# Nanobody substitutions against a response regulator domain

The nanobody covers a largely hydrophobic stretch of helix, edged by acidic residues, and adjoining loops on its target, a response regulatory domain-containing protein from unclassified Betaproteobacteria.

Target sequence: MATNILVVDDNPDLGLTLKLALELEGYAAEIATTGTEALARQRQNPAHVVITDIFMPDSDGFELIGTVKREFPATRIIVMSGGGQKLKRDYLSSAELMGVDATLQKPFEIGDLLKVLKSF

Starting nanobody: EVQLVESGGGLVQPGGSLRLSCVGSGRLSDYAITGWYRQAPGQEPEFLARILYNGETNYADSVKGRFTISRDLAKSTVYLQMDYLKPEDTAVYYCNAWRLKNIQEAWGQGTQVTVSS

Structure prediction before any mutation:
Amino acid sequence: MATNILVVDDNPDLGLTLKLALELEGYAAEIATTGTEALARQRQNPAHVVITDIFMPDSDGFELIGTVKREFPATRIIVMSGGGQKLKRDYLSSAELMGVDATLQKPFEIGDLLKVLKSF
Amino acid sequence: EVQLVESGGGLVQPGGSLRLSCVGSGRLSDYAITGWYRQAPGQEPEFLARILYNGETNYADSVKGRFTISRDLAKSTVYLQMDYLKPEDTAVYYCNAWRLKNIQEAWGQGTQVTVSS
């Protein structure tokens, strides 16, 4: 059974690029562009892994992480970071406090993401 | 670093046609998405068309039926055929691409298209 992944990013081309890269490696992947859409999709069809950006204009990515951890404790969470200097400094501490399973700095090699996925 | 170079812009009369080219520094198989955007002065960039690594295409409603995206894998070139051009199509046209390997976006420098009598 293929690992089911939900990619959450407000940039639809980034999400589509990740989806295509993951599908080439045999994963099933879906995209959401807001936290609200992500939660709706997760509730309808729980993913094994959620890969999310923290910094989205319409929603707080930390709120998404908290809700997914509460409602879907078996779901693994990978956080992508590509923000500015200020966001970079706050990102690591906040993600560690929430207990996310991994973090990746944008831009990242697909190979690094695959290593994380295989470690689950 | 990805380098994208657009060409084929110019001055054309209303109703005319142009074909834009975008050449990348790598192979097209390295990109998940290659696409075209345009920007008129003082406006946000407008998506026009994209072509995926598997050949699937998508178009903005505003250009459907008039613009066609295509590619030549051997030349690592993506094309935008623009037909029935209108003065409203006047803009700087940009090539955009997303690499599969490192999930990275790149933009070309742009080519001017002017549709005028």

All structures and binding effects here are computed, with none measured. Numbering is sequential along each chain, without an antibody numbering scheme. Every substitution is made in the nanobody, and each variant is built from and compared with the current lead, initially the starting design.

## Variant 1: I to R at position 33, W to N at position 98, I to W at position 103

Q: I33 in CDR1 touches target D13 and L16. In CDR3, W98 covers target N11, D13, L14 and T17, while I103 meets target T17, L18 and F108. What follows?

A: The substitutions are predicted to destabilize the complex greatly. No reliable pose emerges; losing the broad W98 ring may contribute.

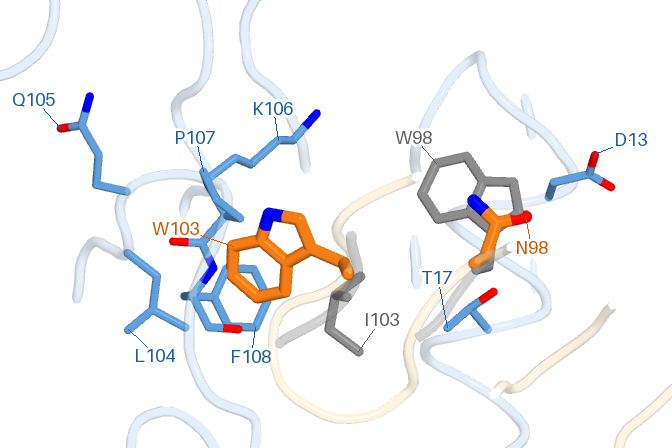
The substitutions to W103 and N98, overlaid on the earlier pose near target D13, T17 and F108, with old side chains gray, new ones orange and target residues blue. In every panel, a dashed line is a polar contact in that particular model; the discussion ignores those that don't recur across predictions.

## Variant 2: A to I at position 32, L to M at position 52, L to I at position 100

Q: A32 touches target T17, L52 in CDR2 meets target L16 and L20, and L100 covers target L20, A21 and L24. How do other hydrophobic shapes fare?

A: They are predicted to destabilize the complex. I32 adds target L20 and A21, but M52 keeps only L20, and I100 merely grazes L24 and I110. The lost packing may outweigh the gains.

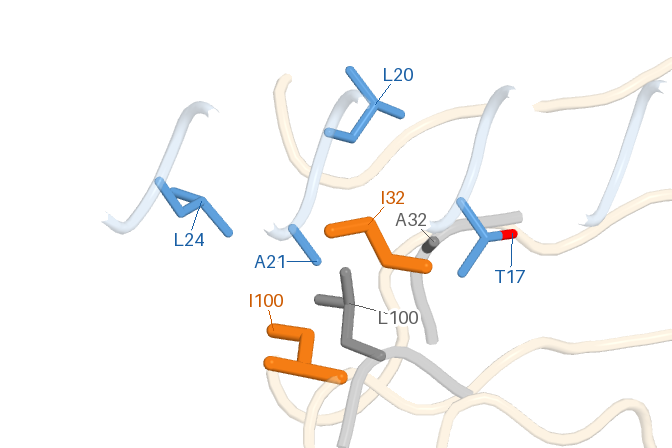
The substitutions to I32 and I100 beside target T17, L20, A21 and L24.

## Variant 3: W to L at position 98

Q: W98 spans target N11, D13, L14 and T17. What does leucine do here?

A: Alone, it is predicted to destabilize the complex severely, leaving the pose uncertain. Leucine probably cannot match the flat surface of tryptophan.

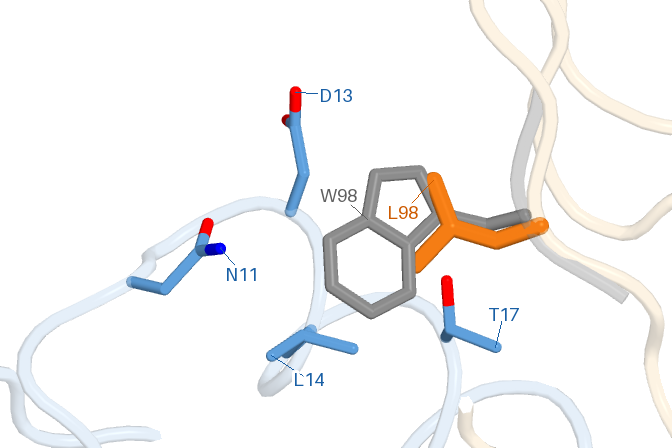
The substitution to L98 near target N11, D13, L14 and T17.

## Variant 4: L to S at position 52, K to E at position 101, I to T at position 103

Q: L52 touches target L16 and L20, K101 bonds backbone to backbone with target I110, and I103 meets target T17, L18 and F108. What changes?

A: This variant is predicted to stabilize the complex and becomes the current lead. T103 touches target L14 and F108, hydrogen bonding to the F108 backbone through both backbone and side chain. Those bonds may offset S52 only brushing target L20. E101 keeps its backbone bond, though near the like-charged target E109.

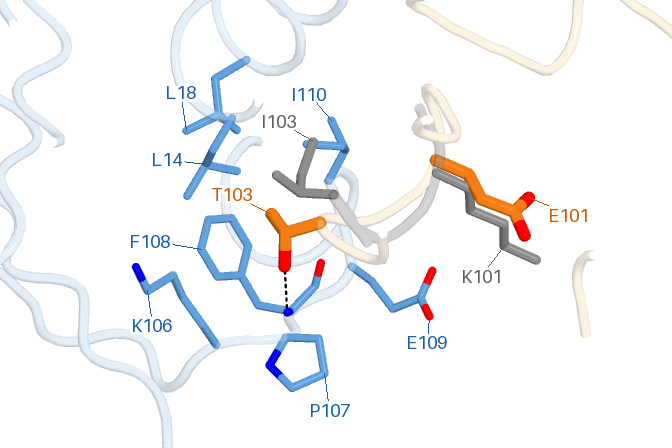
The substitutions to T103 and E101 beside target L14, F108, E109 and I110.

## Variant 5: I to N at position 33, R to M at position 50, T to E at position 103

Q: I33 touches target D13 and L16, R50 forms a salt bridge with D13, and T103 bonds to target F108. What is the effect?

A: The trio is predicted to destabilize the complex sharply, and no pose is dependable. Methionine cannot form the salt bridge, one plausible cause.

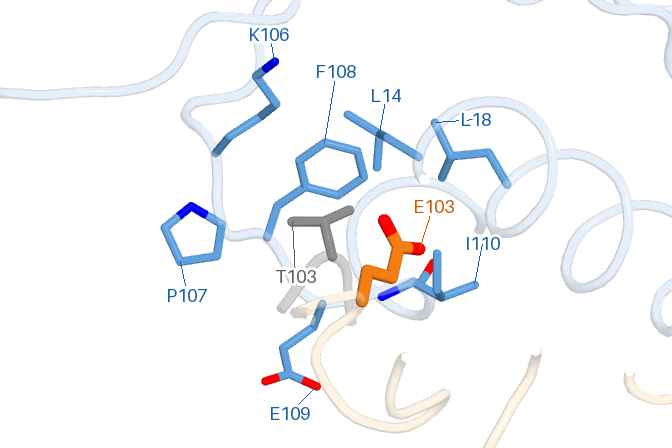
The substitution to E103, overlaid on the earlier pose near target L18, F108 and E109.

## Variant 6: I to F at position 33, S to L at position 52, R to D at position 99

Q: I33 touches target D13 and L16, S52 grazes target L20, and R99 skims target T17. How does the complex respond?

A: Together these are predicted to stabilize the complex, and the current lead adopts them all. F33 keeps the same partners, L52 regains packing with target L20, and D99 stays peripheral. Fuller hydrophobic cover may explain the gain, although T103 loses target L14 and its backbone-to-backbone bond.

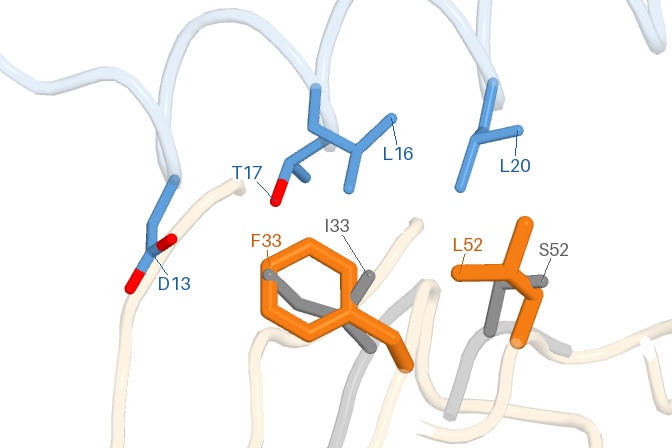
The substitutions to F33 and L52 beside target D13, L16 and L20.

## Variant 7: F to Y at position 33, Y to F at position 53, N to I at position 96

Q: F33 rests on target D13 and L16, Y53 covers target L20 and L24, and N96 grazes D13. What results?

A: The variant is predicted to destabilize the complex greatly. Without a trustworthy pose, contacts cannot explain why.

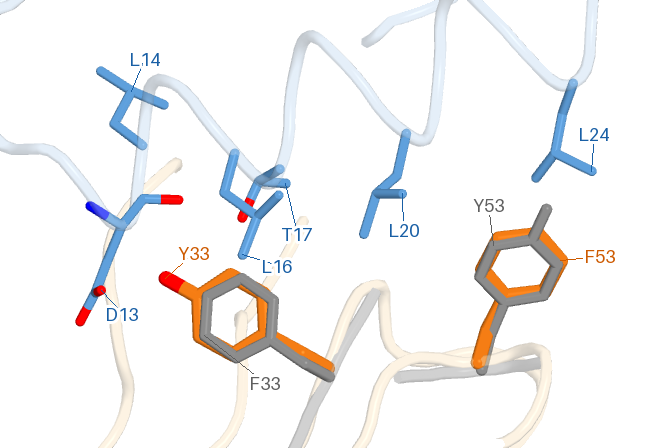
The substitutions to F53 and Y33, overlaid on the earlier pose near target D13, L16, L20 and L24.

## Variant 8: F to I at position 33, E to R at position 101, T to I at position 103

Q: F33 touches target D13 and L16, while E101 and T103 bond to the backbones of target I110 and F108, respectively. What happens?

A: Predicted stability is about unchanged, so the current lead stays. I33 and R101 keep those contacts, and I103 meets target L14, L18, F108 and I110. That packing may balance losses, including the hydrogen bond from framework Y37 to target D13.

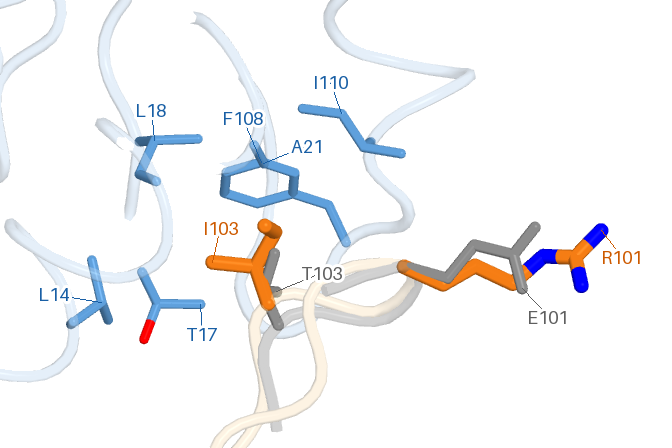
The substitutions to I103 and R101 beside target L14, L18, F108 and I110.

## Variant 9: W to L at position 98, T to N at position 103, Q to I at position 104

Q: W98 covers target D13, L14 and T17, T103 bonds to target F108, and Q104 touches target P107. How does this set fare?

A: It is predicted to destabilize the complex severely, with no clear pose. As in variant 3, L98 could be enough to explain this.

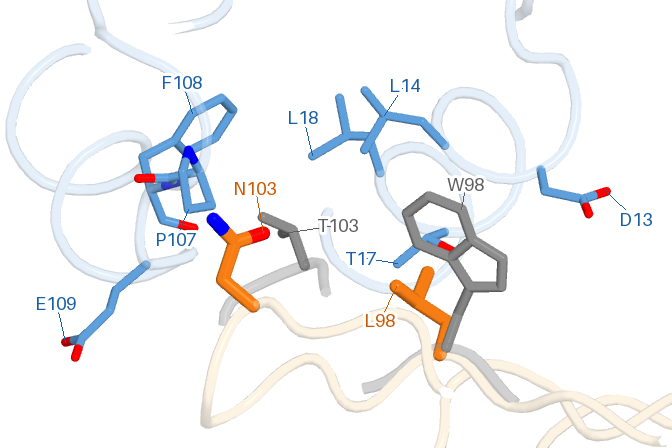
The substitutions to N103 and L98, overlaid on the earlier pose near target L14, T17 and F108.

## Variant 10: N to D at position 96, N to D at position 102, T to S at position 103

Q: N96 grazes target D13, N102 skims target P107 through E109, and T103 bonds to target F108. What follows?

A: These small changes are predicted to destabilize the complex greatly. S103 keeps the bond, but D96 lies near target D13 and D102 brushes target E109, suggesting charge repulsion.

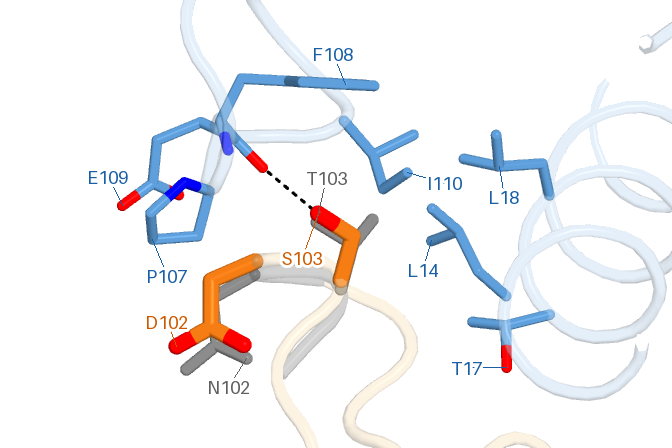
The substitutions to S103 and D102 beside target P107, F108 and E109.

## Variant 11: F to Y at position 33

Q: F33 lies against target D13 and L16. What does an added hydroxyl do?

A: The hydroxyl alone is predicted to destabilize the complex sharply, and the pose is unresolved. It may not fit, or may be buried without a partner. This could also account for variant 7.

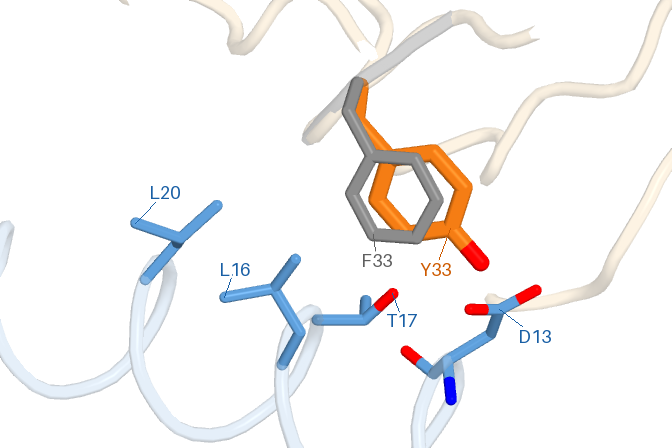
The substitution to Y33, overlaid on the earlier pose near target D13 and L16.

## Variant 12: W to L at position 98, L to M at position 100, E to R at position 101

Q: W98 covers target D13, L14 and T17, L100 meets target L20, A21 and L24, and E101 bonds to target I110. What is the effect?

A: The combination is predicted to destabilize the complex greatly. All those contacts persist, so they do not explain the drop, though variant 3 points to L98.

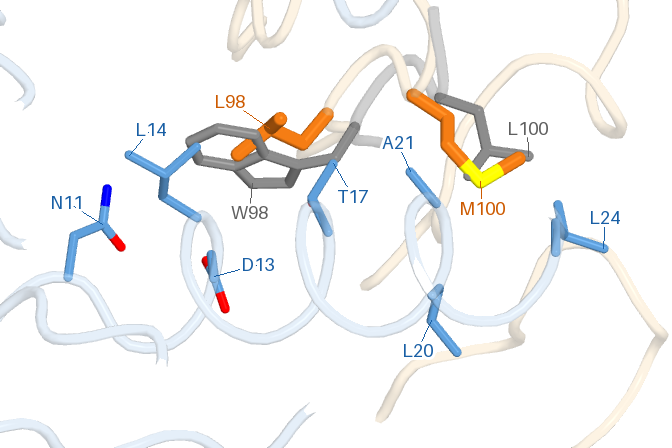
The substitutions to M100 and L98 beside target L14, T17, L20 and L24.

## Variant 13: F to Q at position 33, Y to G at position 53, E to Y at position 101

Q: F33 touches target D13 and L16, Y53 covers target L20 and L24, and E101 bonds to target I110. What results?

A: This set is predicted to destabilize the complex severely. Q33 hydrogen bonds to target T17 and the D13 backbone, Y101 keeps its bond, and G53 has no lasting contact. Polar bonds apparently cannot repay the lost hydrophobic cover.

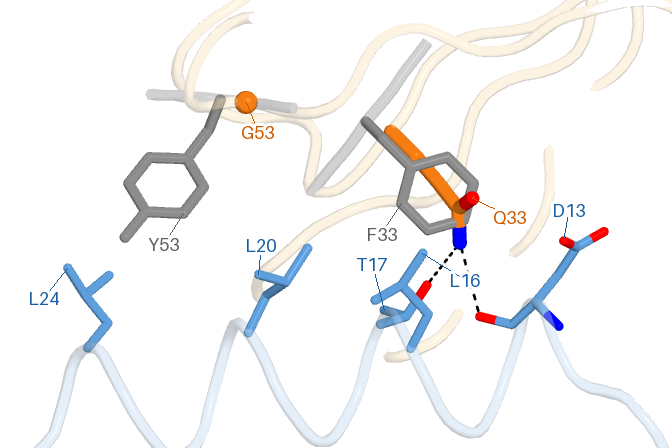
The substitutions to Q33 and G53 near target D13, T17, L20 and L24.

## Variant 14: F to I at position 33, D to S at position 99, E to R at position 101

Q: F33 touches target D13 and L16, D99 skims target T17, and E101 bonds to target I110. What changes?

A: The substitutions are predicted to destabilize the complex. Their contacts persist, though R50 loses its touch on target L16. Variant 8 shares I33 and R101, so I103 may have compensated there, or S99 may cost something here.

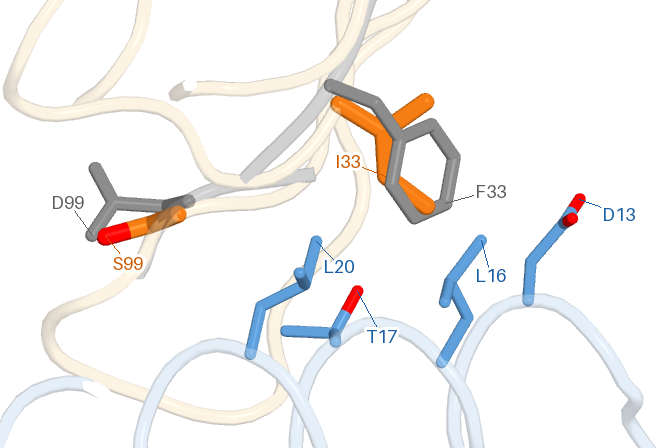
The substitutions to I33 and S99 near target D13, L16 and T17.

## Variant 15: F to Y at position 33, L to K at position 52, D to S at position 99

Q: F33 meets target D13 and L16, L52 rests on target L20, and D99 grazes target T17. What happens?

A: The variant is predicted to destabilize the complex greatly and yields no credible pose. Y33 may suffice to cause this, leaving the other effects unknown.

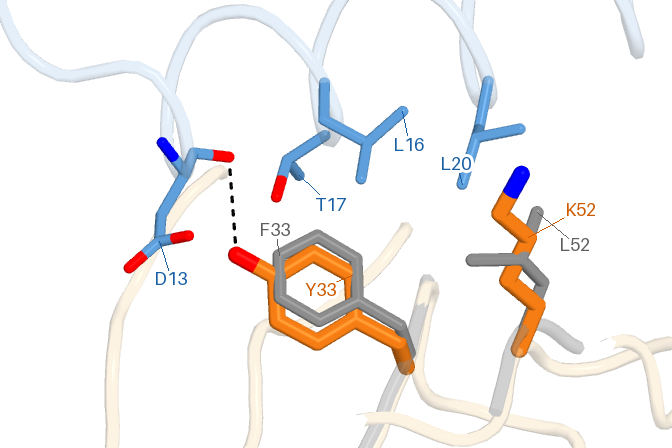
The substitutions to Y33 and K52 near target D13, L16 and L20.

## Variant 16: F to N at position 33, D to E at position 99, T to V at position 103

Q: F33 touches target D13 and L16, D99 skims target T17, and T103 bonds to target F108. How does the complex respond?

A: These are predicted to destabilize the complex sharply. N33 bonds as Q33 did, E99 stays peripheral, and V103 meets target L18, F108 and I110. Packing against target L16, L20 and L24 thins, a likely cost.

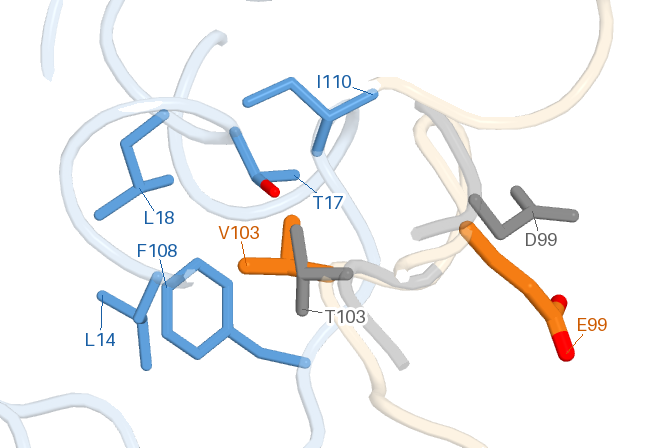
The substitutions to V103 and E99 near target T17, L18, F108 and I110.

## Variant 17: R to G at position 50

Q: R50 pairs with target D13 and touches target L16. What does removing its side chain do?

A: Removal is predicted to destabilize the complex severely, with no reliable pose. The salt bridge probably anchors the nanobody, though glycine may also loosen CDR2.

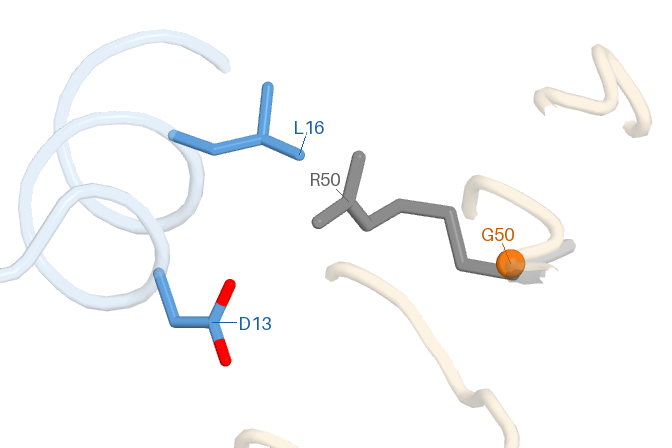
The substitution to G50, overlaid on the earlier pose near target D13 and L16.

## Variant 18: Y to L at position 53, L to F at position 100, E to W at position 101

Q: Y53 and L100 share target L20 and L24, L100 also meets target A21, and E101 bonds to target I110. What follows?

A: The trio is predicted to destabilize the complex greatly. The pose is uncertain, so crowding by the new rings is only a guess.

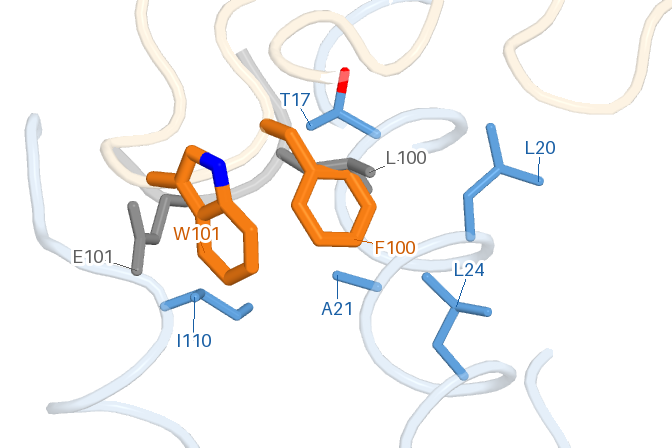
The substitutions to F100 and W101 near target A21, L24 and I110.

## Variant 19: T to L at position 103

Q: T103 hydrogen bonds to the backbone of target F108. What does leucine do here?

A: Leucine is predicted to stabilize the complex, giving a new current lead. It gives up that bond but nestles against target L18, F108, E109 and I110, while A32 gains target L20. Filling this mostly hydrophobic groove seems worth more than the bond.

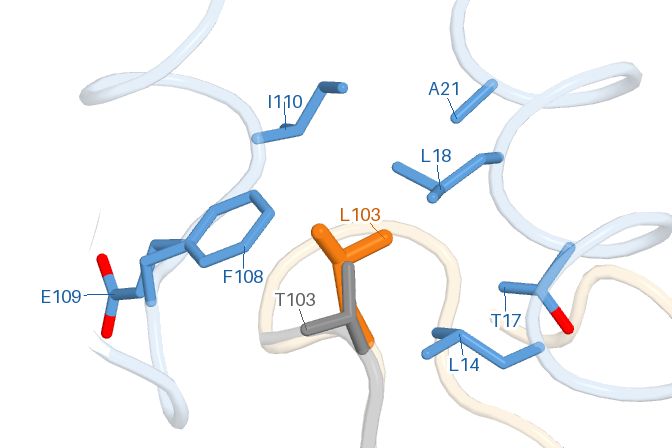
The substitution to L103 beside target L18, F108, E109 and I110.

## What this target wants

Variant 19 is the overall best, carrying F33, D99, E101 and L103. Its interface is modelled confidently, and together these substitutions are predicted to stabilize the complex greatly relative to the start.

Final nanobody: EVQLVESGGGLVQPGGSLRLSCVGSGRLSDYAFTGWYRQAPGQEPEFLARILYNGETNYADSVKGRFTISRDLAKSTVYLQMDYLKPEDTAVYYCNAWDLENLQEAWGQGTQVTVSS

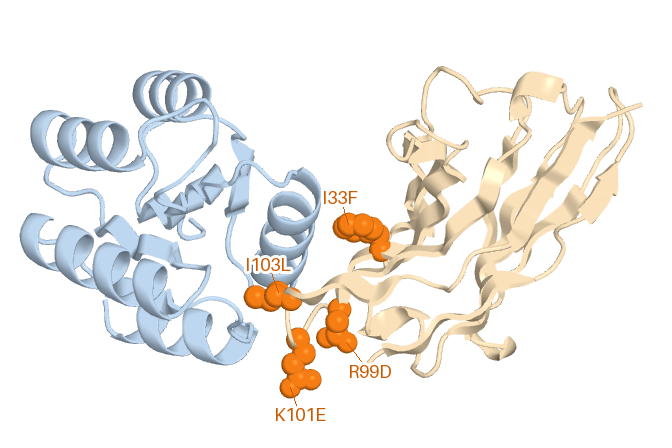
The final complex, with the target pale blue, the nanobody pale orange and substituted side chains as orange spheres.

The predictions favor R50 paired with target D13, the broad W98 ring over target L14 and T17, and leucine at position 103 against target L18, F108 and I110. Single substitutions support each choice. They also favor a nonpolar side chain at position 33, with phenylalanine preferred to tyrosine.

Evidence from combined substitutions is weaker, but favors keeping L52, Y53 and L100 over the hydrophobic patch around target L20 and L24. Position 101 bonds through its backbone and accepts either charge, and position 99 hardly meets the target.

The predictions argue against shrinking positions 50 or 98, placing polar groups at position 33 and, more tentatively, adding acids at positions 96 and 102, near target D13 and E109.